# Editing an antibody Fv against immunity protein Imm1

The target is immunity protein Imm1 from Eubacteriales: MLVCANNGNFPANDKDELKTALNAACGEIWLGEGTDSYPCMAILCCEDGASINYFESEGGTAYVSIGDKTRHGTIDVNIDGEVYQLSRGQIVPEEKILEIAEAFMNEMKLPECVEWEKI

The starting Fv, numbered sequentially along each chain, is: VH: EVQLVQSGAEVKKPGESLKISCKGSGYSFTLYSIGWVRQMPGKGLEWMGVILPYYDNKRYSPSFQGQVTISADKSISTAYLQWSSLKASDTAMYYCARSLWKGDSFMGPAGLAVWGKGTTVTVSS VL: QSVLTQPPSASGTPGQRVTISCSGSSSNTGGYTFYWYQQLPGTAPKLFIYRDDERPSGVPDRFSGSKSGTSASLAISGLRSEDEADYYCAAREPNRRKGVFGTGTKVTVL

Predicted structure:
Amino acid sequence: MLVCANNGNFPANDKDELKTALNAACGEIWLGEGTDSYPCMAILCCEDGASINYFESEGGTAYVSIGDKTRHGTIDVNIDGEVYQLSRGQIVPEEKILEIAEAFMNEMKLPECVEWEKI
Amino acid sequence: EVQLVQSGAEVKKPGESLKISCKGSGYSFTLYSIGWVRQMPGKGLEWMGVILPYYDNKRYSPSFQGQVTISADKSISTAYLQWSSLKASDTAMYYCARSLWKGDSFMGPAGLAVWGKGTTVTVSS
Amino acid sequence: QSVLTQPPSASGTPGQRVTISCSGSSSNTGGYTFYWYQQLPGTAPKLFIYRDDERPSGVPDRFSGSKSGTSASLAISGLRSEDEADYYCAAREPNRRKGVFGTGTKVTVL
């Protein structure tokens, strides 16, 4: 597993390494077997959690995380001067991020510990 | 046939607002990102930002953050680029382009497969 | 922001081979995935090469792409007058968000 971020790439082969890599990673975070591999997962952190996207294959099925469906509107996330406007309903709690990332690392498929919306 | 049809040429004065459109047809409009690209007269291509119409998810280039608004109306399969107050320096050709693959809300300049013909915007006194 | 540098111009006579370079650097480790666009005078850009060396349907096989690390090349074999255009590279970085268009190359057929 490789944790790719704006400030570098961080290998992770178990839960402790994954936690260390996610803590070291800054900006837009991508998880995969390599830097241009599938499946892959994108993590966009904000003040109250993260929006998570899963890509099964190039040109294949994509998914976005479902957080609190009762939340409406958008949240702005600034990454290296680029502003992302993300739907608040996609944001999963901070405590779920490691659980989702670990499930992906261990099984290399769509994690079942969170709800997803298929795109 | 996948097509992007852009609105017609615009001649405006500084300080005026403008909203130009990009209507997609021949594919599932909401599932593919639409990016906007500026080309100033005699200059190269500049990526402005992207929208995935399925969600209200957008990304803007730092050079265009706060300068334009990107939006979409899913009911009529149309993306928009909008200025609240035009400047003479906004005089350019504006292209919309669809991503190569569905579900890519992170699209940048790479992977723009289907292009509109462009909308010429002229801003002069 | 990343910069993809191309020569401002390239030229050849009909039937010759012209090669256009695209040079980048990355603050992240890993390679680029390169894309090439042709823009004929007065028209929208058209995707000519994707994923370093693949051609969309309808693009002649005399157009070819290659990659070495953070650099790429577009080669035009059997140059024809209709190939006179601007050519832009673009790259998808490992994080898939950091990319720009290349600076552009005007190809002239003499």
């Amino acid at each position: 597993m490789l944790v790719c971020a704006n400030n570098g790439n961080f290998p992770a082969n178990d839960k402790d390494e994954l936690k260390t890599a996610l803590n070291a990673a800054c900006g837009e975070i991508w998880l995969g077997e390599g830097t241009d591999s599938y499946p892959c997962m994108a993590i966009l952190c904000c003040e109250d959690g993260a929006s998570i996207n899963y890509f099964e294959s190039e040109g294949g099925t994509a998914y976005v995380s479902i957080g609190d469906k009762t939340r409406h509107g958008t949240i702005d996330v600034n990454i290296d001067g680029e502003v992302y406007q993300l739907s608040r309903g996609q944001i999963v709690p901070e405590e779920k991020i490691l659980e989702i990332a670990e499930a992906f690392m261990n099984e290399m498929k769509l994690p079942e510990c969170v709800e997803w919306e298929k795109i | 046939e996948v097509q992007l049809v852009q609105s017609g040429a615009e001649v405006k004065k500084p300080g005026e607002s403008l909203k130009i459109s990009c209507k997609g047809s021949g594919y599932s409009f909401t599932l593919y990102s639409i990016g906007w690209v500026r080309q100033m007269p005699g200059k190269g291509l500049e990526w402005m930002g992207v929208i995935l119409p399925y969600y209200d998810n957008k990304r803007y280039s730092p050079s265009f953050q706060g300068q334009v608004t990107i939006s979409a109306d899913k009911s009529i399969s149309t993306a928009y680029l909008q200025w609240s107050s035009l400047k003479a320096s906004d005089t350019a050709m504006y292209y919309c382009a669809r991503s190569l693959w569905k579900g890519d809300s992170f699209m940048g300049p790479a992977g723009l497969a289907v292009w509109g013909k462009g909308t010429t915007v002229t801003v002069s006194s | 922001q990343s910069v993809l540098t191309q020569p401002p111009s390239a030229s050849g006579t009909p039937g010759q081979r012209v090669t256009i370079s695209c040079s980048g650097s990355s603050s992240n480790t890993g390679g680029y995935t390169f894309y090439w666009y042709q823009q004929l005078p007065g028209t929208a850009p058209k995707l000519f090469i994707y994923r370093d060396d693949e051609r969309p349907s309808g693009v002649p096989d005399r157009f070819s792409g290659s990659k070495s690390g953070t650099s790429a090349s577009l080669a035009i074999s059997g140059l024809r007058s209709e190939d006179e255009a601007d050519y832009y590279c673009a790259a998808r970085e490992p994080n898939r968000r950091k990319g720009v268009f290349g600076t552009g190359t005007k190809v002239t057929v003499l």

All structures and outcomes here are computed predictions, not experimental measurements.

## Trial 1: heavy-chain K58I

Lys58, in CDR-H2, forms a backbone-to-backbone hydrogen bond with target Gln85. Computationally, the binder carrying K58I compares favorably with the starting design and becomes the baseline. Ile58 keeps the bond and also packs against Gln85, while heavy-chain Asp56 gains a backbone bond to the same residue. Isoleucine favors extended backbones, which may steady the pairing with this target strand.

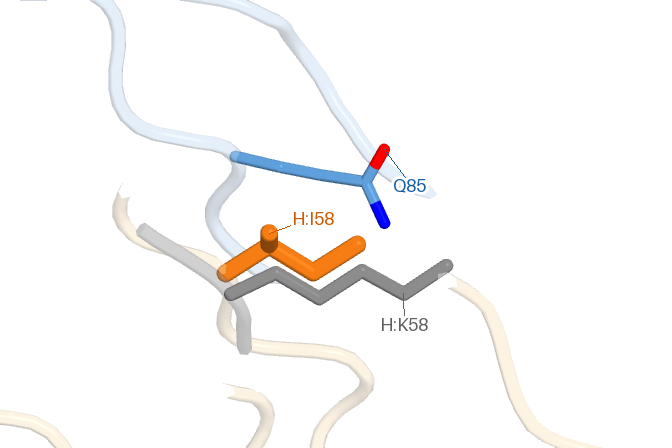
Heavy-chain K58I beside target Gln85, with the old side chain gray, the new one orange and target residues blue. The close-ups each come from a single predicted structure, whose polar contacts are dashed; the discussion ignores those that don't recur across predictions.

## Trial 2: heavy-chain G103S + light-chain N95S

Heavy-chain Gly103, in CDR-H3, grazes target Phe55, Ala62 and Ile119. Light-chain Asn95, in CDR-L3, rests on target Trp30 and Thr35 and hydrogen-bonds with both and with Gly34. Predicted engagement of the target wanes sharply, and the baseline stands. No reliable pose emerges. The heavy-chain loop may need glycine's flexibility, but the two effects are not separated here.

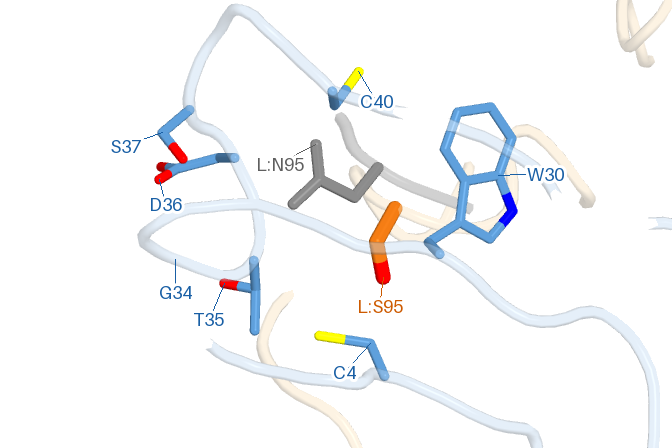
Light-chain N95S near target Trp30, Gly34 and Thr35.

## Trial 3: heavy-chain I58T + K102F

Ile58 pairs with target Gln85, and Lys102, in CDR-H3, lies against target Ile119. With both edits in place, the modelled target is engaged far worse than by the baseline, so neither is kept. The binder cannot be placed with confidence. Threonine offers less nonpolar surface, and phenylalanine replaces a flexible cation with a rigid ring; either could be responsible.

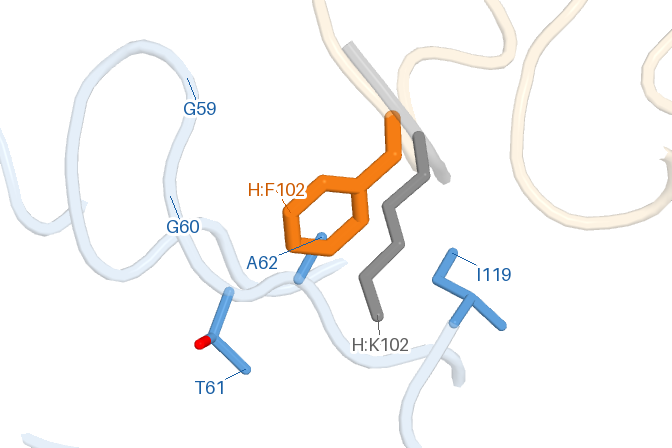
Heavy-chain K102F near target Gly59, Gly60, Ala62 and Ile119.

## Trial 4: heavy-chain F106Y

Phe106, in CDR-H3, sits against target Glu28, Trp30, Ala42, Leu44, Asn53 and Phe55. Scoring F106Y suggests essentially unchanged binding, and the baseline retains phenylalanine. Tyrosine preserves the packing and adds a hydrogen bond to Asn53. That bond may only repay the cost of removing the hydroxyl from water.

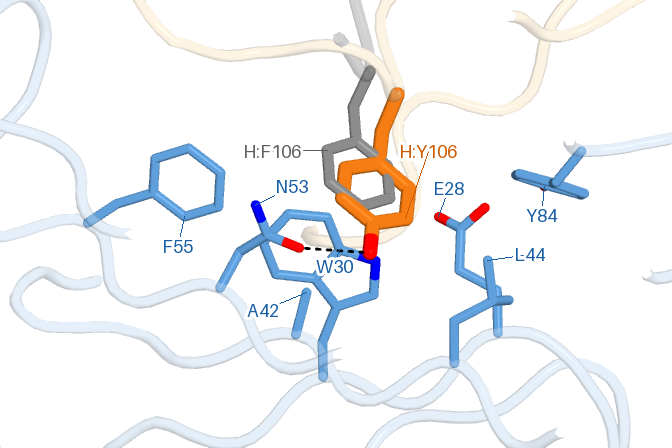
Heavy-chain F106Y among target Trp30, Leu44, Asn53 and Phe55.

## Trial 5: heavy-chain N57F + D104E + light-chain N95S

Heavy-chain Asn57, in CDR-H2, hydrogen-bonds to target Gln90, and Asp104, in CDR-H3, brushes target Phe55. Light-chain Asn95 holds target Trp30, Gly34 and Thr35. Given these edits, predicted binding rises, and all three enter the baseline.

Phe57 packs against target Leu44, Tyr84 and Leu86, whereas Glu104 and Ser95 touch the target only lightly. Covering that hydrophobic patch is a plausible source of the gain, although no variant isolates it. The tolerance of N95S here also points toward G103S as the difficulty in trial 2.

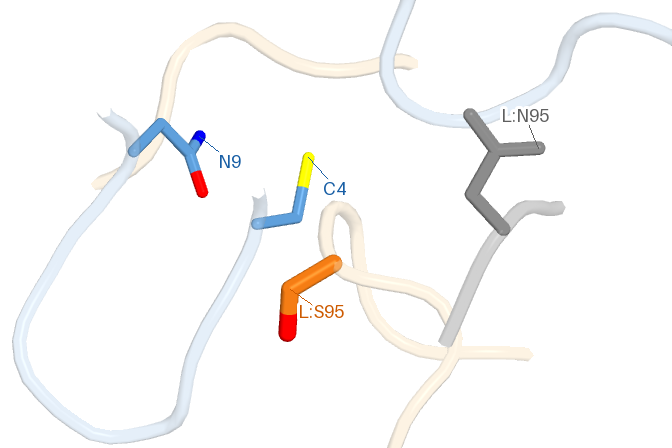
Light-chain N95S near target Cys4 and Asn9, with the two designs superimposed.

## Trial 6: heavy-chain K102S + F106I

Lys102 contacts target Ile119, while Phe106 covers the surface around target Trp30, Leu44 and Phe55. In the calculations this binder compares very unfavorably with the baseline and is set aside. Its pose is uncertain. Isoleucine may be a poor substitute for the flat ring that phenylalanine and tyrosine share, though shortening residue 102 could also matter.

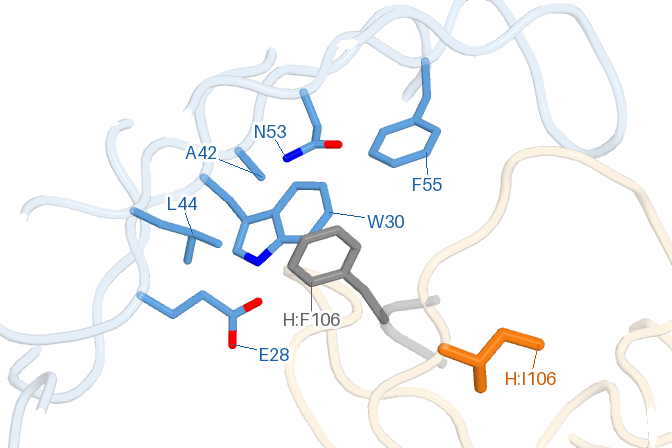
Heavy-chain F106I, overlaid on the baseline pose, near target Trp30, Leu44 and Phe55.

## Trial 7: heavy-chain Y54F + R59L + G103A

In CDR-H2, Tyr54 packs on and hydrogen-bonds to target Glu117, and Arg59 lies on target Tyr84 while forming salt bridges with Glu28 and Glu82. Gly103 makes only glancing contact. Modelled engagement falls steeply, leaving the baseline unchanged. No convincing complex forms. The edits remove a hydroxyl and a positive charge facing acidic residues and restrict the glycine's backbone, so several causes are possible.

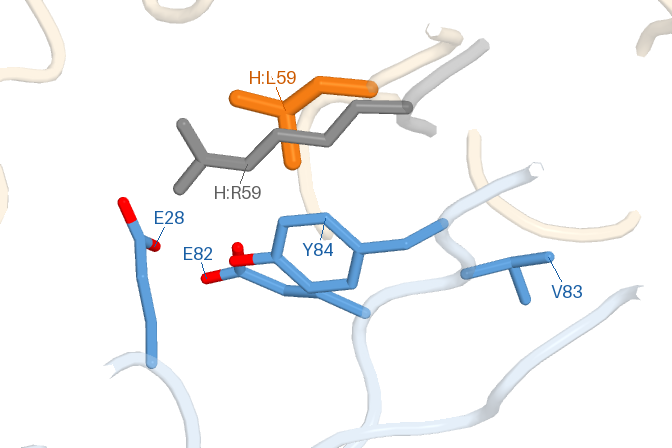
Heavy-chain R59L near target Glu28, Glu82 and Tyr84.

## Trial 8: heavy-chain Y55F + K102R

Tyr55, in CDR-H2, hydrogen-bonds to target Asn53 and packs against Val64, Gln90 and Ile119. Lys102 also touches Ile119. With these edits, the target is predicted to be engaged better than by the baseline, and both are carried forward.

The binder's Phe55 packs on target Val64, Glu117 and Ile119, and its backbone bonds to Gln90. Heavy-chain Leu31 and Tyr54 also close onto Ile119, while Arg102 only skims the target. Improved nonpolar packing around Ile119 may explain the gain, but neither edit can be credited alone.

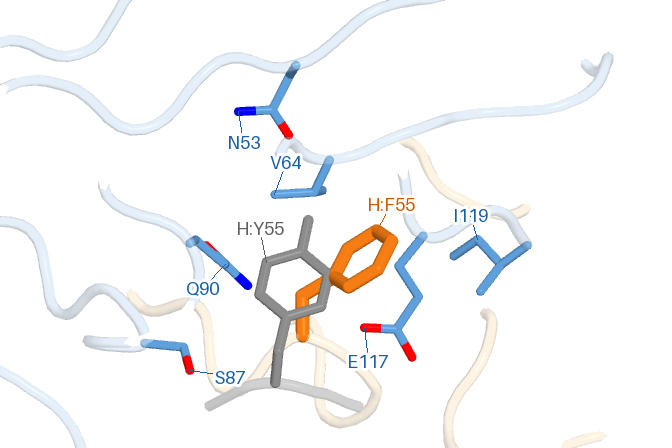
Heavy-chain Y55F among target Asn53, Val64, Gln90, Glu117 and Ile119.

## Trial 9: heavy-chain Y54P + G103L + light-chain S95T

Heavy-chain Tyr54 engages target Glu117 and Ile119, Gly103 lies near Ile119, and light-chain Ser95 rests on target Cys4. Scoring the combination suggests much poorer binding, and it is discarded. No dependable pose is found. Proline removes tyrosine's ring and hydroxyl and constrains the loop. Serine, alanine and leucine at heavy-chain 103 have each accompanied a lost pose, hinting that glycine is needed, although other edits were always present.

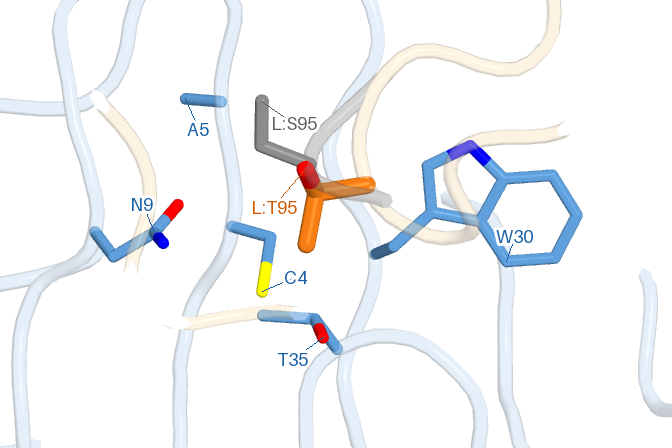
Light-chain S95T, overlaid on the baseline pose, near target Cys4, Asn9 and Trp30.

## Trial 10: heavy-chain I58Y + light-chain R97I

Heavy-chain Ile58 lies along target Gln85, and light-chain Arg97, in CDR-L3, packs on target Trp30. Computed binding drops heavily with this pair, and the baseline stays. The placement is unresolved. Tyrosine may fit the strand pairing poorly, or isoleucine may fail to replace a long cationic side chain against the tryptophan ring.

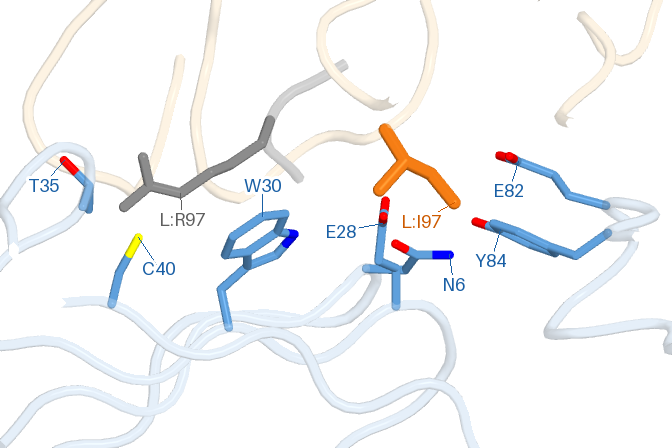
Light-chain R97I, overlaid on the baseline pose, near target Glu28, Trp30 and Glu82.

## Trial 11: heavy-chain L52D + I58K + E104D

Leu52, in CDR-H2, brushes target Ile119, Ile58 packs on target Gln85, and Glu104 grazes target Tyr38 and Phe55. Computationally, this binder fares far worse than the baseline and is not adopted. It has no well-defined pose. Lys58 and Asp104 both occur in the starting design, which does dock, so suspicion falls on the new charge at 52, beside nonpolar Ile119. The reversions may still contribute.

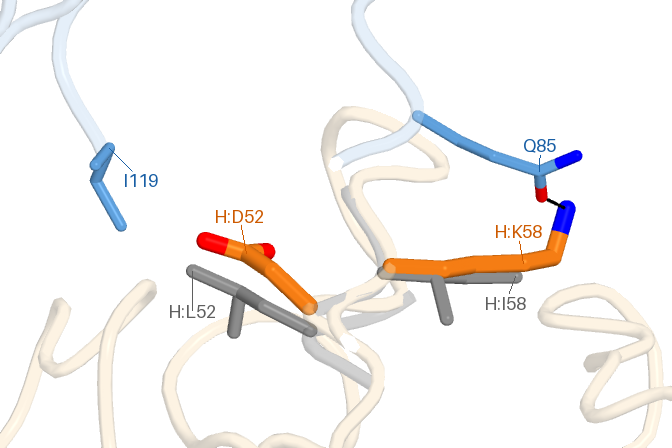
Heavy-chain I58K and L52D near target Gln85 and Ile119.

## Trial 12: heavy-chain D56R + F106Y

Asp56, in CDR-H2, bonds through its backbone to target Gln85, and Phe106 packs around target Trp30 and Phe55. Expected engagement weakens greatly, and neither edit is retained. The model settles on no trustworthy pose. Since F106Y was neutral in an earlier baseline, D56R is the likelier cause, perhaps by disturbing the loop leading into the strand pairing.

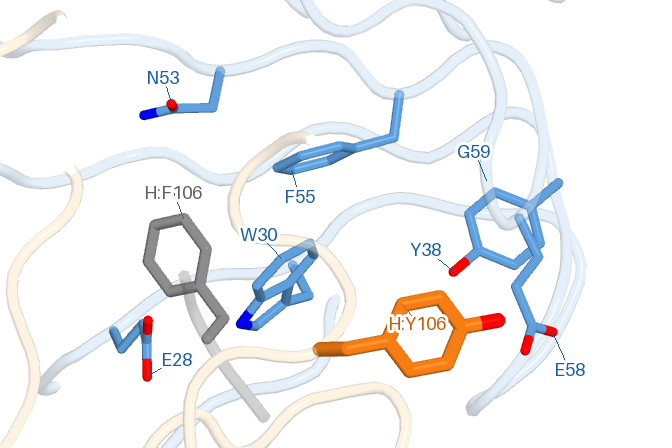
Heavy-chain F106Y, overlaid on the baseline pose, near target Trp30, Asn53 and Phe55.

## Trial 13: heavy-chain F55Y + I58F

The binder's Phe55 contacts target Val64, Gln90, Glu117 and Ile119, while Ile58 pairs with target Gln85. With these edits, predicted engagement is far worse than for the baseline, which is kept.

Phe58 preserves the Gln85 contacts and also reaches target Tyr84. Tyr55 loses the Glu117 packing and the backbone bond to Gln90, and heavy-chain Tyr54 leaves Ile119. This partly reverses the changes of trial 8, but the contacts do not explain so large a decline.

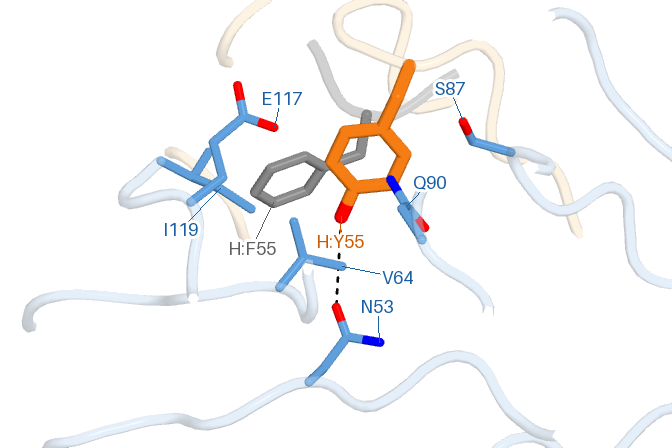
Heavy-chain F55Y among target Val64, Gln90, Glu117 and Ile119.

## Trial 14: heavy-chain D56L + I58V + light-chain R97A

Heavy-chain Asp56 and Ile58 both make backbone bonds to target Gln85, and light-chain Arg97 rests on target Trp30. Scoring these edits suggests markedly poorer binding, so the baseline holds.

The pose shifts. Leu56 packs on Gln85, but both backbone bonds disappear, Val58 merely brushes target Tyr84, and Ala97 has no lasting contact. Heavy-chain Tyr54 and Phe55 also stop packing on target Glu117. The broken strand pairing probably contributes, though it cannot be assigned to one edit.

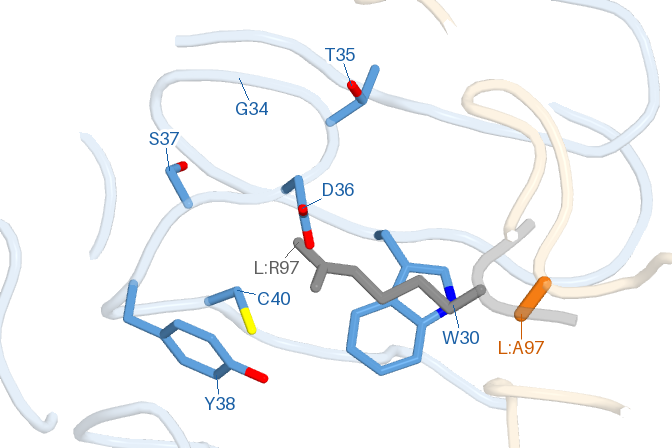
Light-chain R97A near target Trp30, Thr35 and Tyr38.

## Trial 15: light-chain R92D

Arg92, in CDR-L3, forms a salt bridge with target Asp36. Given R92D, predicted binding drops sharply, and arginine stays. No credible pose remains. This single edit turns an attractive charge pair into a potentially repulsive one, which is the likely cause.

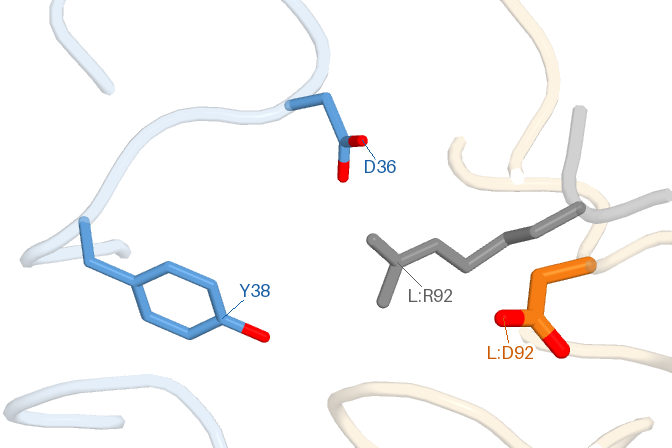
Light-chain R92D, overlaid on the baseline pose, near target Asp36 and Tyr38.

## Trial 16: light-chain R97T

Arg97 packs against target Trp30. Computationally, the binder carrying R97T compares unfavorably with the baseline and does not replace it. Thr97 hydrogen-bonds to target Glu28 through its side chain and backbone but gives up the Trp30 packing. The new bonds apparently cannot replace arginine's reach and charge, which isoleucine and alanine also lack.

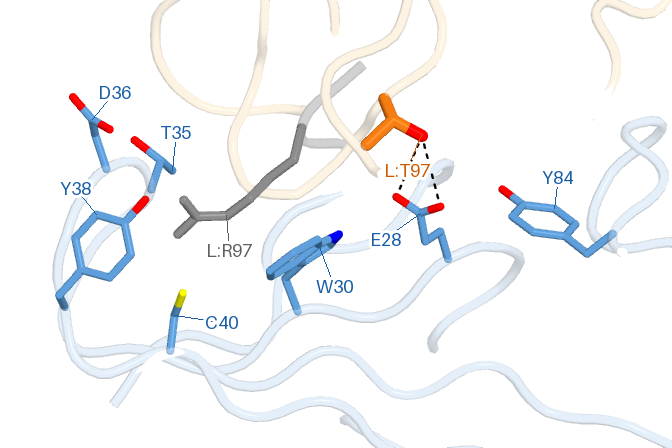
Light-chain R97T near target Glu28 and Trp30.

## The resulting design

The best design is the baseline from trial 8, carrying heavy-chain Y55F + N57F + K58I + K102R + D104E and light-chain N95S. It has a confidently modelled interface and is predicted to bind far better than the starting design.

Its sequence is: VH: EVQLVQSGAEVKKPGESLKISCKGSGYSFTLYSIGWVRQMPGKGLEWMGVILPYFDFIRYSPSFQGQVTISADKSISTAYLQWSSLKASDTAMYYCARSLWRGESFMGPAGLAVWGKGTTVTVSS VL: QSVLTQPPSASGTPGQRVTISCSGSSSNTGGYTFYWYQQLPGTAPKLFIYRDDERPSGVPDRFSGSKSGTSASLAISGLRSEDEADYYCAAREPSRRKGVFGTGTKVTVL

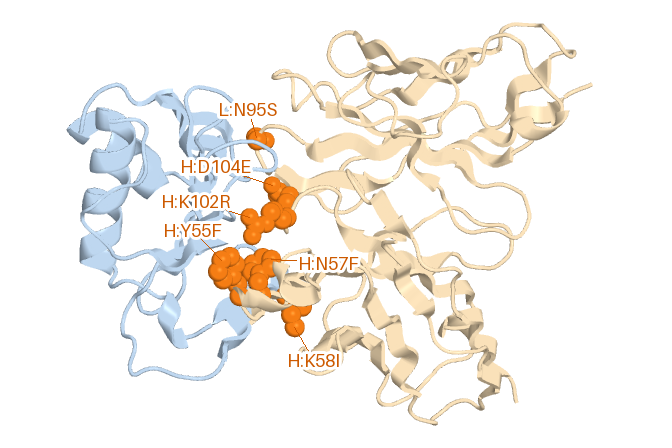
The whole final complex, with the target pale blue, the binder pale orange and side chains that differ from the start as orange spheres.

## What Imm1 asks of a binder

The predictions favor backbone pairing along target Val83 to Gln85, supplied by heavy-chain Asp56, Ile58 and Tyr60, with isoleucine the preferred side chain at 58. They also favor aromatic rings on the nearby nonpolar surfaces: heavy-chain Phe55 on target Val64 and Ile119, Phe57 on Tyr84 and Leu86, and phenylalanine or tyrosine at 106 on target Trp30, Leu44 and Phe55.

The target's acidic residues are met by cations, with heavy-chain Arg59 and light-chain Lys98 at Glu82, light-chain Arg51 at Glu58, and light-chain Arg92 at Asp36. Heavy-chain Tyr54 supplies a hydrogen bond to target Glu117, and light-chain Arg97 covers target Trp30.

The clearest predicted liabilities are reversing the charge at light-chain 92 and trading light-chain Arg97 for threonine. Combined edits argue more tentatively against replacing heavy-chain Tyr54, Asp56 or Gly103, putting an acid at 52, or removing the long cation at 102. Throughout, the models give little reward for an added hydrogen bond by itself, and favor designs that extend packing while preserving strand pairing and complementary charge.